Binder substitutions against a BON domain-containing protein

The target was a BON domain-containing protein from Jeongeupia.

Target sequence: MKTRTKTVLIASLLSLGLYAQVASGASENSQSDAQIAKAANTALQQNKQLKSFGLRAVSDKGVLTLQGTVDTPSSGALAVAVASGVDGVRDIRSDMRLPGGPLKI

Starting minibinder sequence: DELAEIIRLLREGIKDDEKFIKAMQEFQKLLKRLLEKSKDDEEKRRPIKLIIEVLPQFADVMKKRPKKISVRRRSNLVDHFERFYEEVLQ

This is the structural model for those sequences.
């Protein structure tokens, strides 16, 4: 029975799969939200007016939360517009800020 | 004043996607003209250039996804444009 090392490795992969299984059940959710967030972050990073701000988007059931600091409310509005164009986004929440305080957008 | 009229049109159309989109398009046209006249004031030009980019992207979203941009968000945006007008363009 010298194949037990192989079995232990498979069990470890299943344990990782089970730990990431939340990723598998959440992977249905996570792939949908993960795909939305990936697309949103890519879009924010590809926009030359926004990329310098290092903005971050996270998705929870299609509700996208934008995070980071922008220089003006116009930059925040642009980030919302860009994120709103991403497939699968149901709604946008803004947690973005100005250097001097909260951003109302 | 043409800018003040555009701000008024944006607020009047706040609940009407088609009116709001049209007012944003007129605002963009006006800002492009202002940009041409302000060649020697980069501090003024920079925020104008940014708003010129913002407006068509918002309009595109409103056309493709009616009601996606809430009235509250439109109101906040118009408040920003009005403050920009008063502080930067006046």

All structures and changes in binding described here were predicted by computation, not measured.

The first candidate carried R73G and L77F in the binder's fourth helix. In the parent, the best design so far, R73 lay against target V80 and I105 and hydrogen-bonded to the backbone of I92 and I105, while L77 grazed target A77 and I105. Predicted binding moved sharply downward. No reliable complex emerged, so the damage could not be traced to particular contacts or to either substitution.

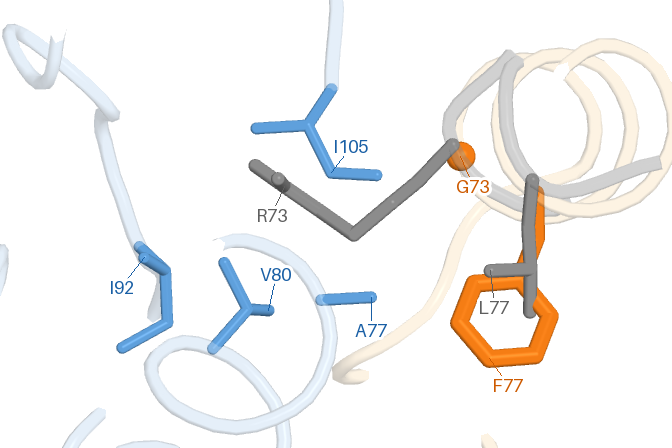
R73G and L77F overlaid on the parent's pose near target A77, V80, I92 and I105, with old side chains gray, new ones orange and target residues blue. Throughout, dashed lines are the polar contacts of just the one model drawn; the text goes by what most predictions agree on, which may be fewer bonds.

The next candidate combined F58Y and R73M. F58, in the third helix, rested on the target's helical residues A77, V80 and A81, and R73 made its two backbone bonds. The modelled interaction suffered. Tyrosine kept target A77 and A81 but not V80, and methionine only brushed the surface. Binder L50 and E53 also lost contacts, suggesting a disturbance that spread along the third helix.

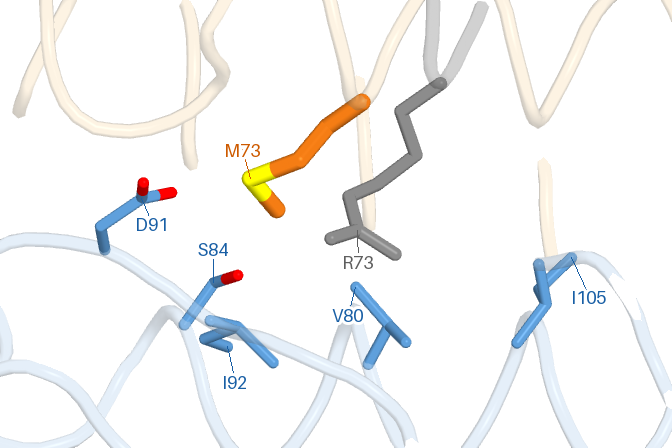
R73M beside target V80, S84, D91, I92 and I105.

L50N and R72S replaced a third-helix leucine that lay against target Q49, S74 and S75, and a fourth-helix arginine with no steady partner. With this pair, predicted binding suffered badly. The binder could not be placed with confidence; lost leucine packing was a plausible cause, though it was not isolated.

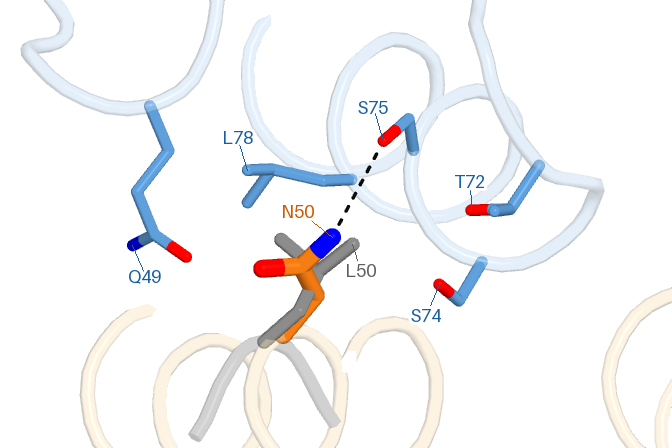
L50N among target Q49, T72, S74, S75 and L78.

K68E and I69R altered the loop between the third and fourth helices. K68 had touched target V89 and R90 and bonded to their backbone, whereas I69 only skimmed target S84. This binder was predicted to be far weaker than the parent, and its position was uncertain. Glutamate cannot donate hydrogen bonds to backbone carbonyls as lysine does, which may have contributed.

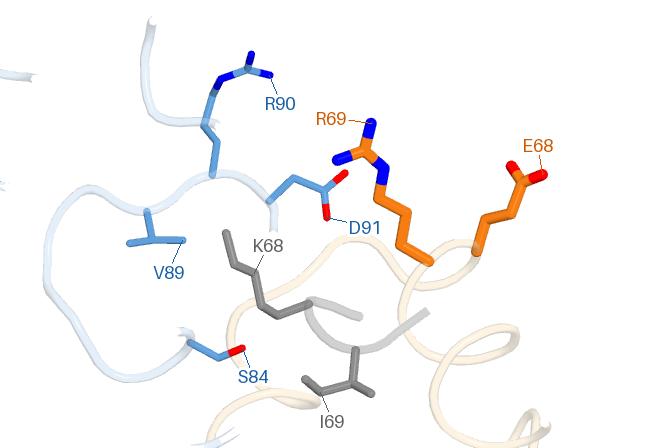
K68E and I69R overlaid on the parent's pose near target S84, V89, R90 and D91.

K68Y and L77A changed the same backbone-binding lysine and the leucine that grazed target A77 and I105. Computed binding fell steeply. There was no dependable pose to inspect, but a rigid, uncharged ring may have been a poor replacement for the flexible lysine.

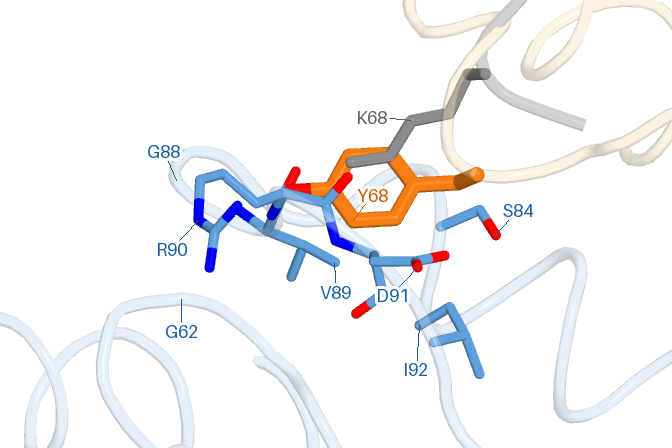
K68Y overlaid on the parent's pose near target S84, G88, V89 and R90.

E53A was paired with R73K. E53, in the third helix, hydrogen-bonded to target N47 and leaned on L78, while R73 reached the backbone of target I92 and I105. The predicted interaction suffered severely, and no convincing arrangement was found. Keeping the positive charge at binder position 73 was not enough in this pair, although the shortened side chain at 53 could also have been responsible.

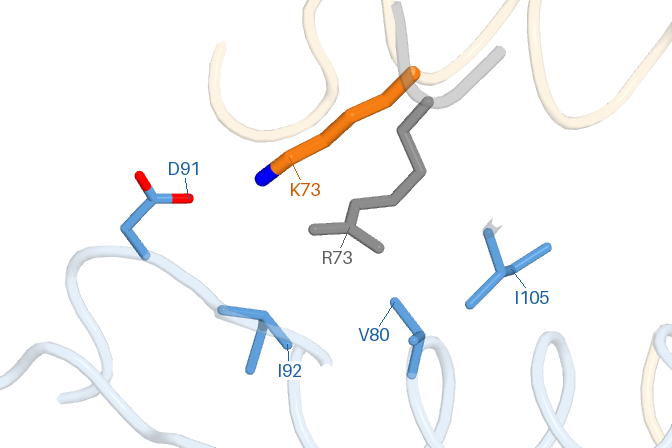
R73K overlaid on the parent's pose near target V80, D91, I92 and I105.

P47E and L77I replaced a third-helix proline that had no lasting target contact and the leucine lightly touching target A77 and I105. With these substitutions, predicted binding improved greatly. E47 hydrogen-bonded to target T72 and S74 and lay against T72, while I77 settled onto target I105. A carboxylate suits such hydroxyl-bearing residues, and removing proline may have steadied the helix, though the two substitutions were not tested apart. Both were carried into the new parent.

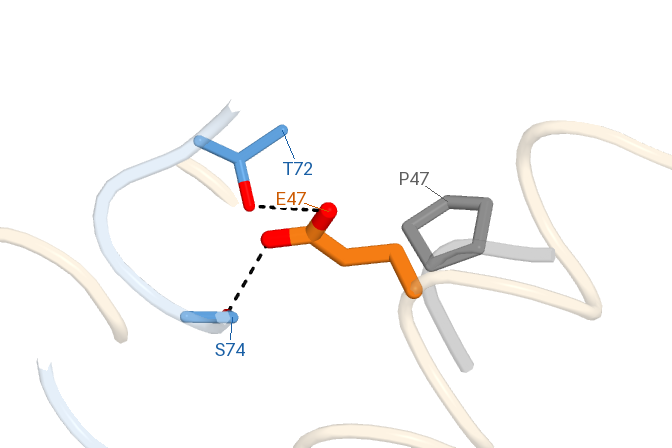
P47E beside target T72 and S74.

R73K was then combined with I77S. In this parent R73 touched target V80 and bonded to the backbone of I92 and I105, and I77 rested on target I105. The candidate was modelled as a much weaker binder, with no trustworthy pose. Serine offers little nonpolar surface and lysine lacks arginine's broad array of hydrogen-bond donors, so either could have mattered.

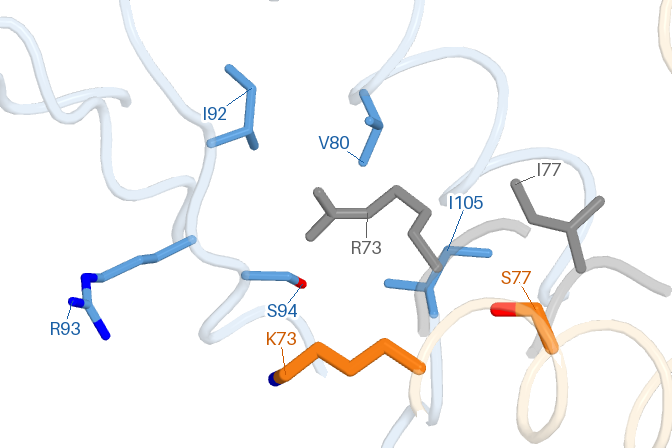
R73K and I77S overlaid on the parent's pose near target V80, I92 and I105.

R65W and H80E changed a loop arginine that by now only brushed target V89, and a fourth-helix histidine that touched target P73 and hydrogen-bonded to S74. The predicted direction was strongly downward. W65 met target G85, while E80 lay against target P73 and L103 and bonded to the backbone of K104. The histidine's bonds to S74 were gone, as was the bond from binder E47 to target T72. The new contacts apparently did not make up for the disruption.

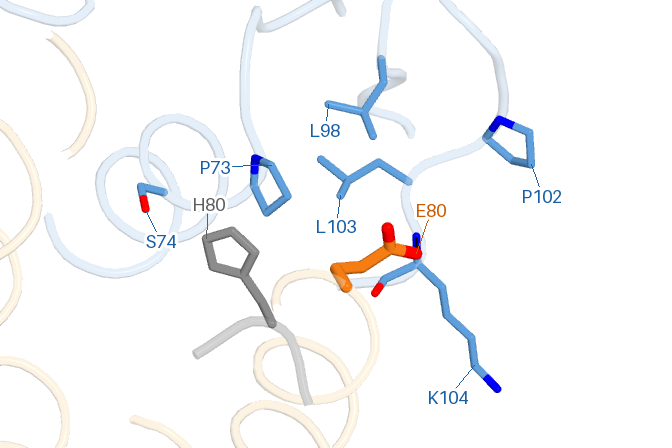
H80E near target P73, S74, L103 and K104.

I51N and F58Y both lay in the third helix, where I51 had scarcely reached target S74 and F58 had covered target A77, V80 and A81. The modelled interaction benefited. N51 hydrogen-bonded to target S74, and Y58 lay on target A81 and S84. Binder Q57 gained packing against target A81 and V82, and R72 formed a salt bridge with target D91, although binder V61, N76 and I77 lost packing. An amide probably suited the serine better than isoleucine had, but neither substitution could be credited alone. This candidate became the parent.

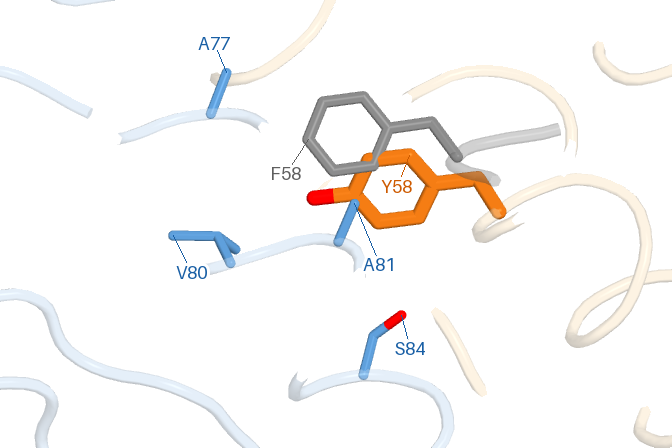
F58Y beside target A77, V80, A81 and S84.

R46Q and E53L removed two charges from the third helix. R46 had formed a salt bridge with target D71, and E53 had bonded to target N47 and touched L78. Here predicted binding was essentially unaffected, and the parent was retained. Q46 only grazed target Q49, while L53 packed against target Q49 and L78. Either the lost polar contacts were worth little, or leucine's packing offset them.

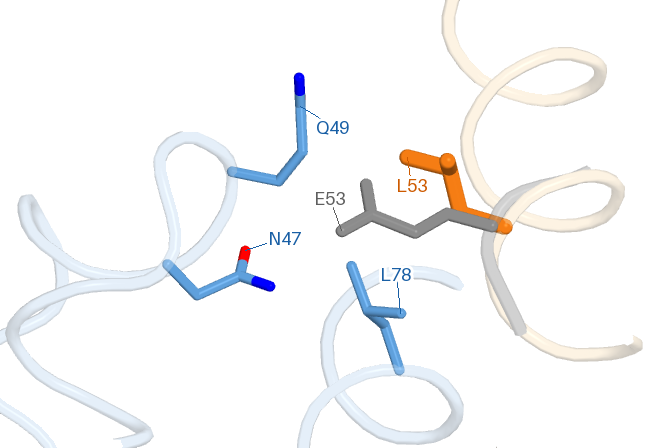
E53L beside target N47, Q49 and L78.

E53Y and H80V replaced that same glutamate and a histidine now nestled against target P73, S74, A77 and I105. This binder was expected to be weaker than the parent. Tyrosine kept the contacts with target N47 and L78 and added Q49, but valine reached only P73 and I105. Among other shifts, binder E47 came close to the like-charged target D71, and R72 lost its salt bridge to target D91. Reduced coverage and less favorable charge pairing may both have contributed.

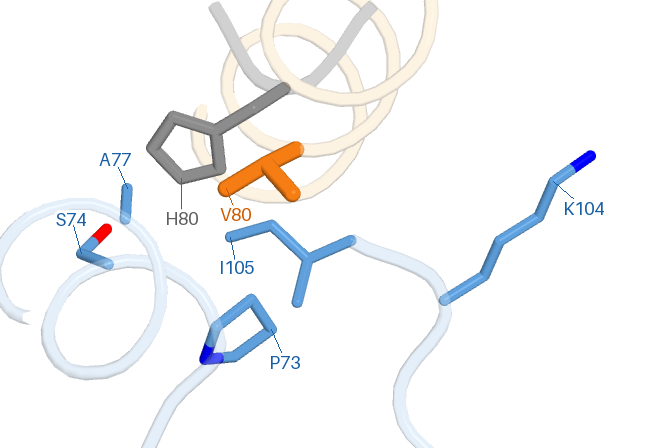
H80V among target P73, S74, A77, K104 and I105.

R73Q was made alone, replacing the arginine that touched target V80 and bonded to the backbone of I92 and I105. Computed binding stayed about level, and the parent was kept. Glutamine made only glancing contact with target S84 and D91, while binder K68 gained a bond to the backbone of target V86 and H80 lost touch with target P73. Despite its many contacts, the arginine appeared replaceable in this parent, a caution against blaming it for the earlier paired losses.

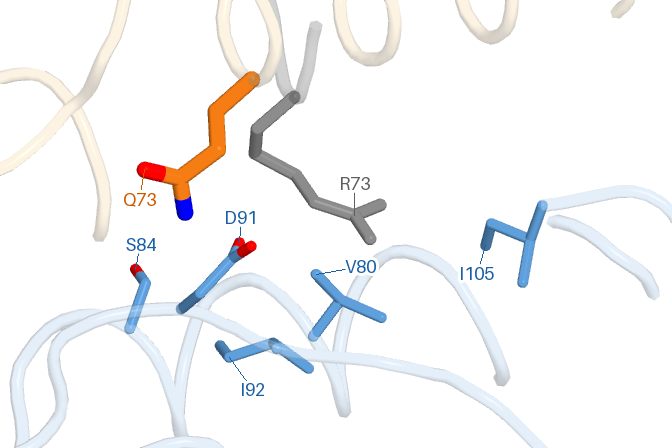
R73Q near target V80, S84, D91, I92 and I105.

L50S and N51Q changed neighbors in the third helix: L50 lay against target Q49 and S74, and N51 bonded to S74. The predicted interaction suffered heavily. Q51 still bonded to target S74, now to its backbone as well, but S50 touched only that serine. Despite small gains elsewhere, binder E47 lost its bond to target T72, and E53 lost its hold on target N47 and L78. As with L50N, a smaller polar residue may have unseated the helix, though the longer glutamine could also have shifted it.

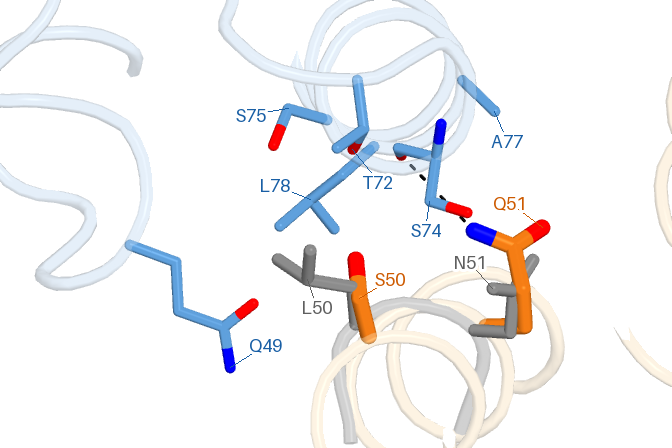
L50S and N51Q near target Q49, T72, S74 and L78.

I69A and R73H replaced the loop isoleucine that skimmed target S84 and the arginine spanning target V80, I92 and I105. With this combination, modelled binding suffered. A69 hardly reached target R90, and H73 rested on target I92 without the backbone bonds. Binder R65 lost a salt bridge to target D87, and K68 its bond to the backbone of target V89, so a loosened loop was one possible explanation.

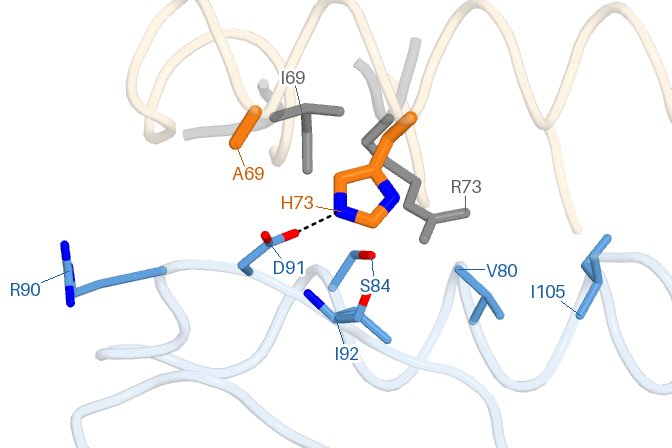
I69A and R73H near target V80, S84, R90 and I92.

Q57T, made alone, shortened a third-helix residue that lay across target A81 and V82. The binder was predicted to be stronger than the parent, and the substitution was kept. Threonine touched only A81. Binder K68 gained a bond to the backbone of target V86, while Y58, R65 and H80 each lost a contact. These changes did not readily explain the gain, although a compact side chain may have fitted more easily against the target helix.

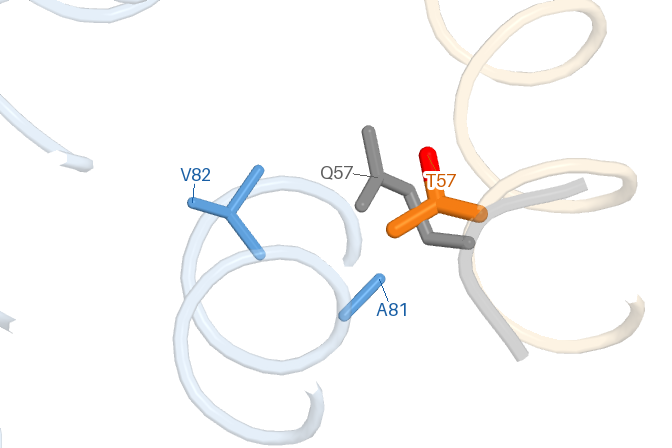
Q57T beside target A81 and V82.

N51D and Y58R introduced charges where asparagine had bonded to target S74 and tyrosine had rested on target A81. Predicted binding dropped steeply, and the complex could not be modelled reliably. Arginine may have been ill suited to the largely nonpolar patch, or aspartate may have been repelled by binder E47, one turn away.

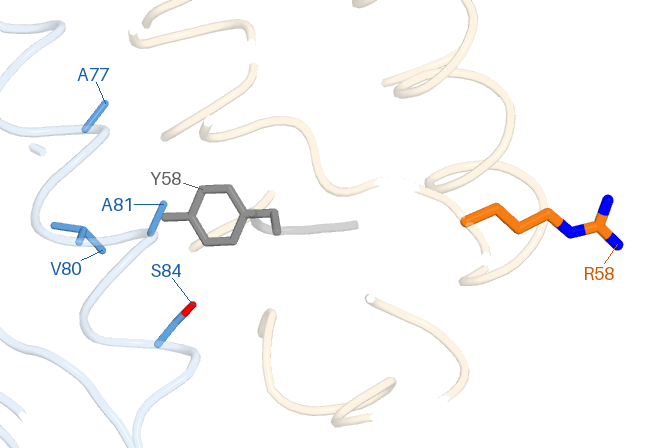
Y58R overlaid on the parent's pose near target A77, V80, A81 and S84.

The best design overall was the Q57T candidate, which also carried P47E, I51N, F58Y and L77I. It had a confidently modelled interface and was predicted to bind far better than the starting design.

Final sequence: DELAEIIRLLREGIKDDEKFIKAMQEFQKLLKRLLEKSKDDEEKRREIKLNIEVLPTYADVMKKRPKKISVRRRSNIVDHFERFYEEVLQ

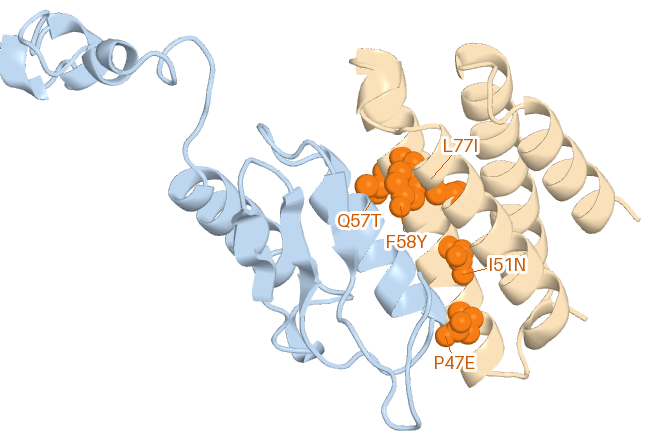
The final complex, with the target pale blue, the binder pale orange and the side chains that differ from the start as orange spheres.

The predictions favored a third helix that matched the target's chemistry along its length. Near target T72 and S74, that meant hydrogen-bonding side chains, E47 and N51, each of which arrived with a second substitution. Beside them, L50 and V54 supplied nonpolar packing, and target A81 was best met by a compact threonine at 57 and an aromatic ring at 58. Only Q57T produced a gain as a lone substitution.

Beyond that helix, the predictions favored lysine at binder position 68 to engage the target's backbone, isoleucine at 77, and histidine at 80 against target S74, A77 and I105. Binder R46 and R72 paired with target D71 and D91, although R46 could be exchanged together with E53 at little predicted cost. Position 73 accepted arginine or glutamine. The substitutions to avoid, all judged from pairs, were small polar residues at 50, glutamate or tyrosine at 68, glutamate or valine at 80, charges at 51 and 58, and the other replacements tried at 73 and 77.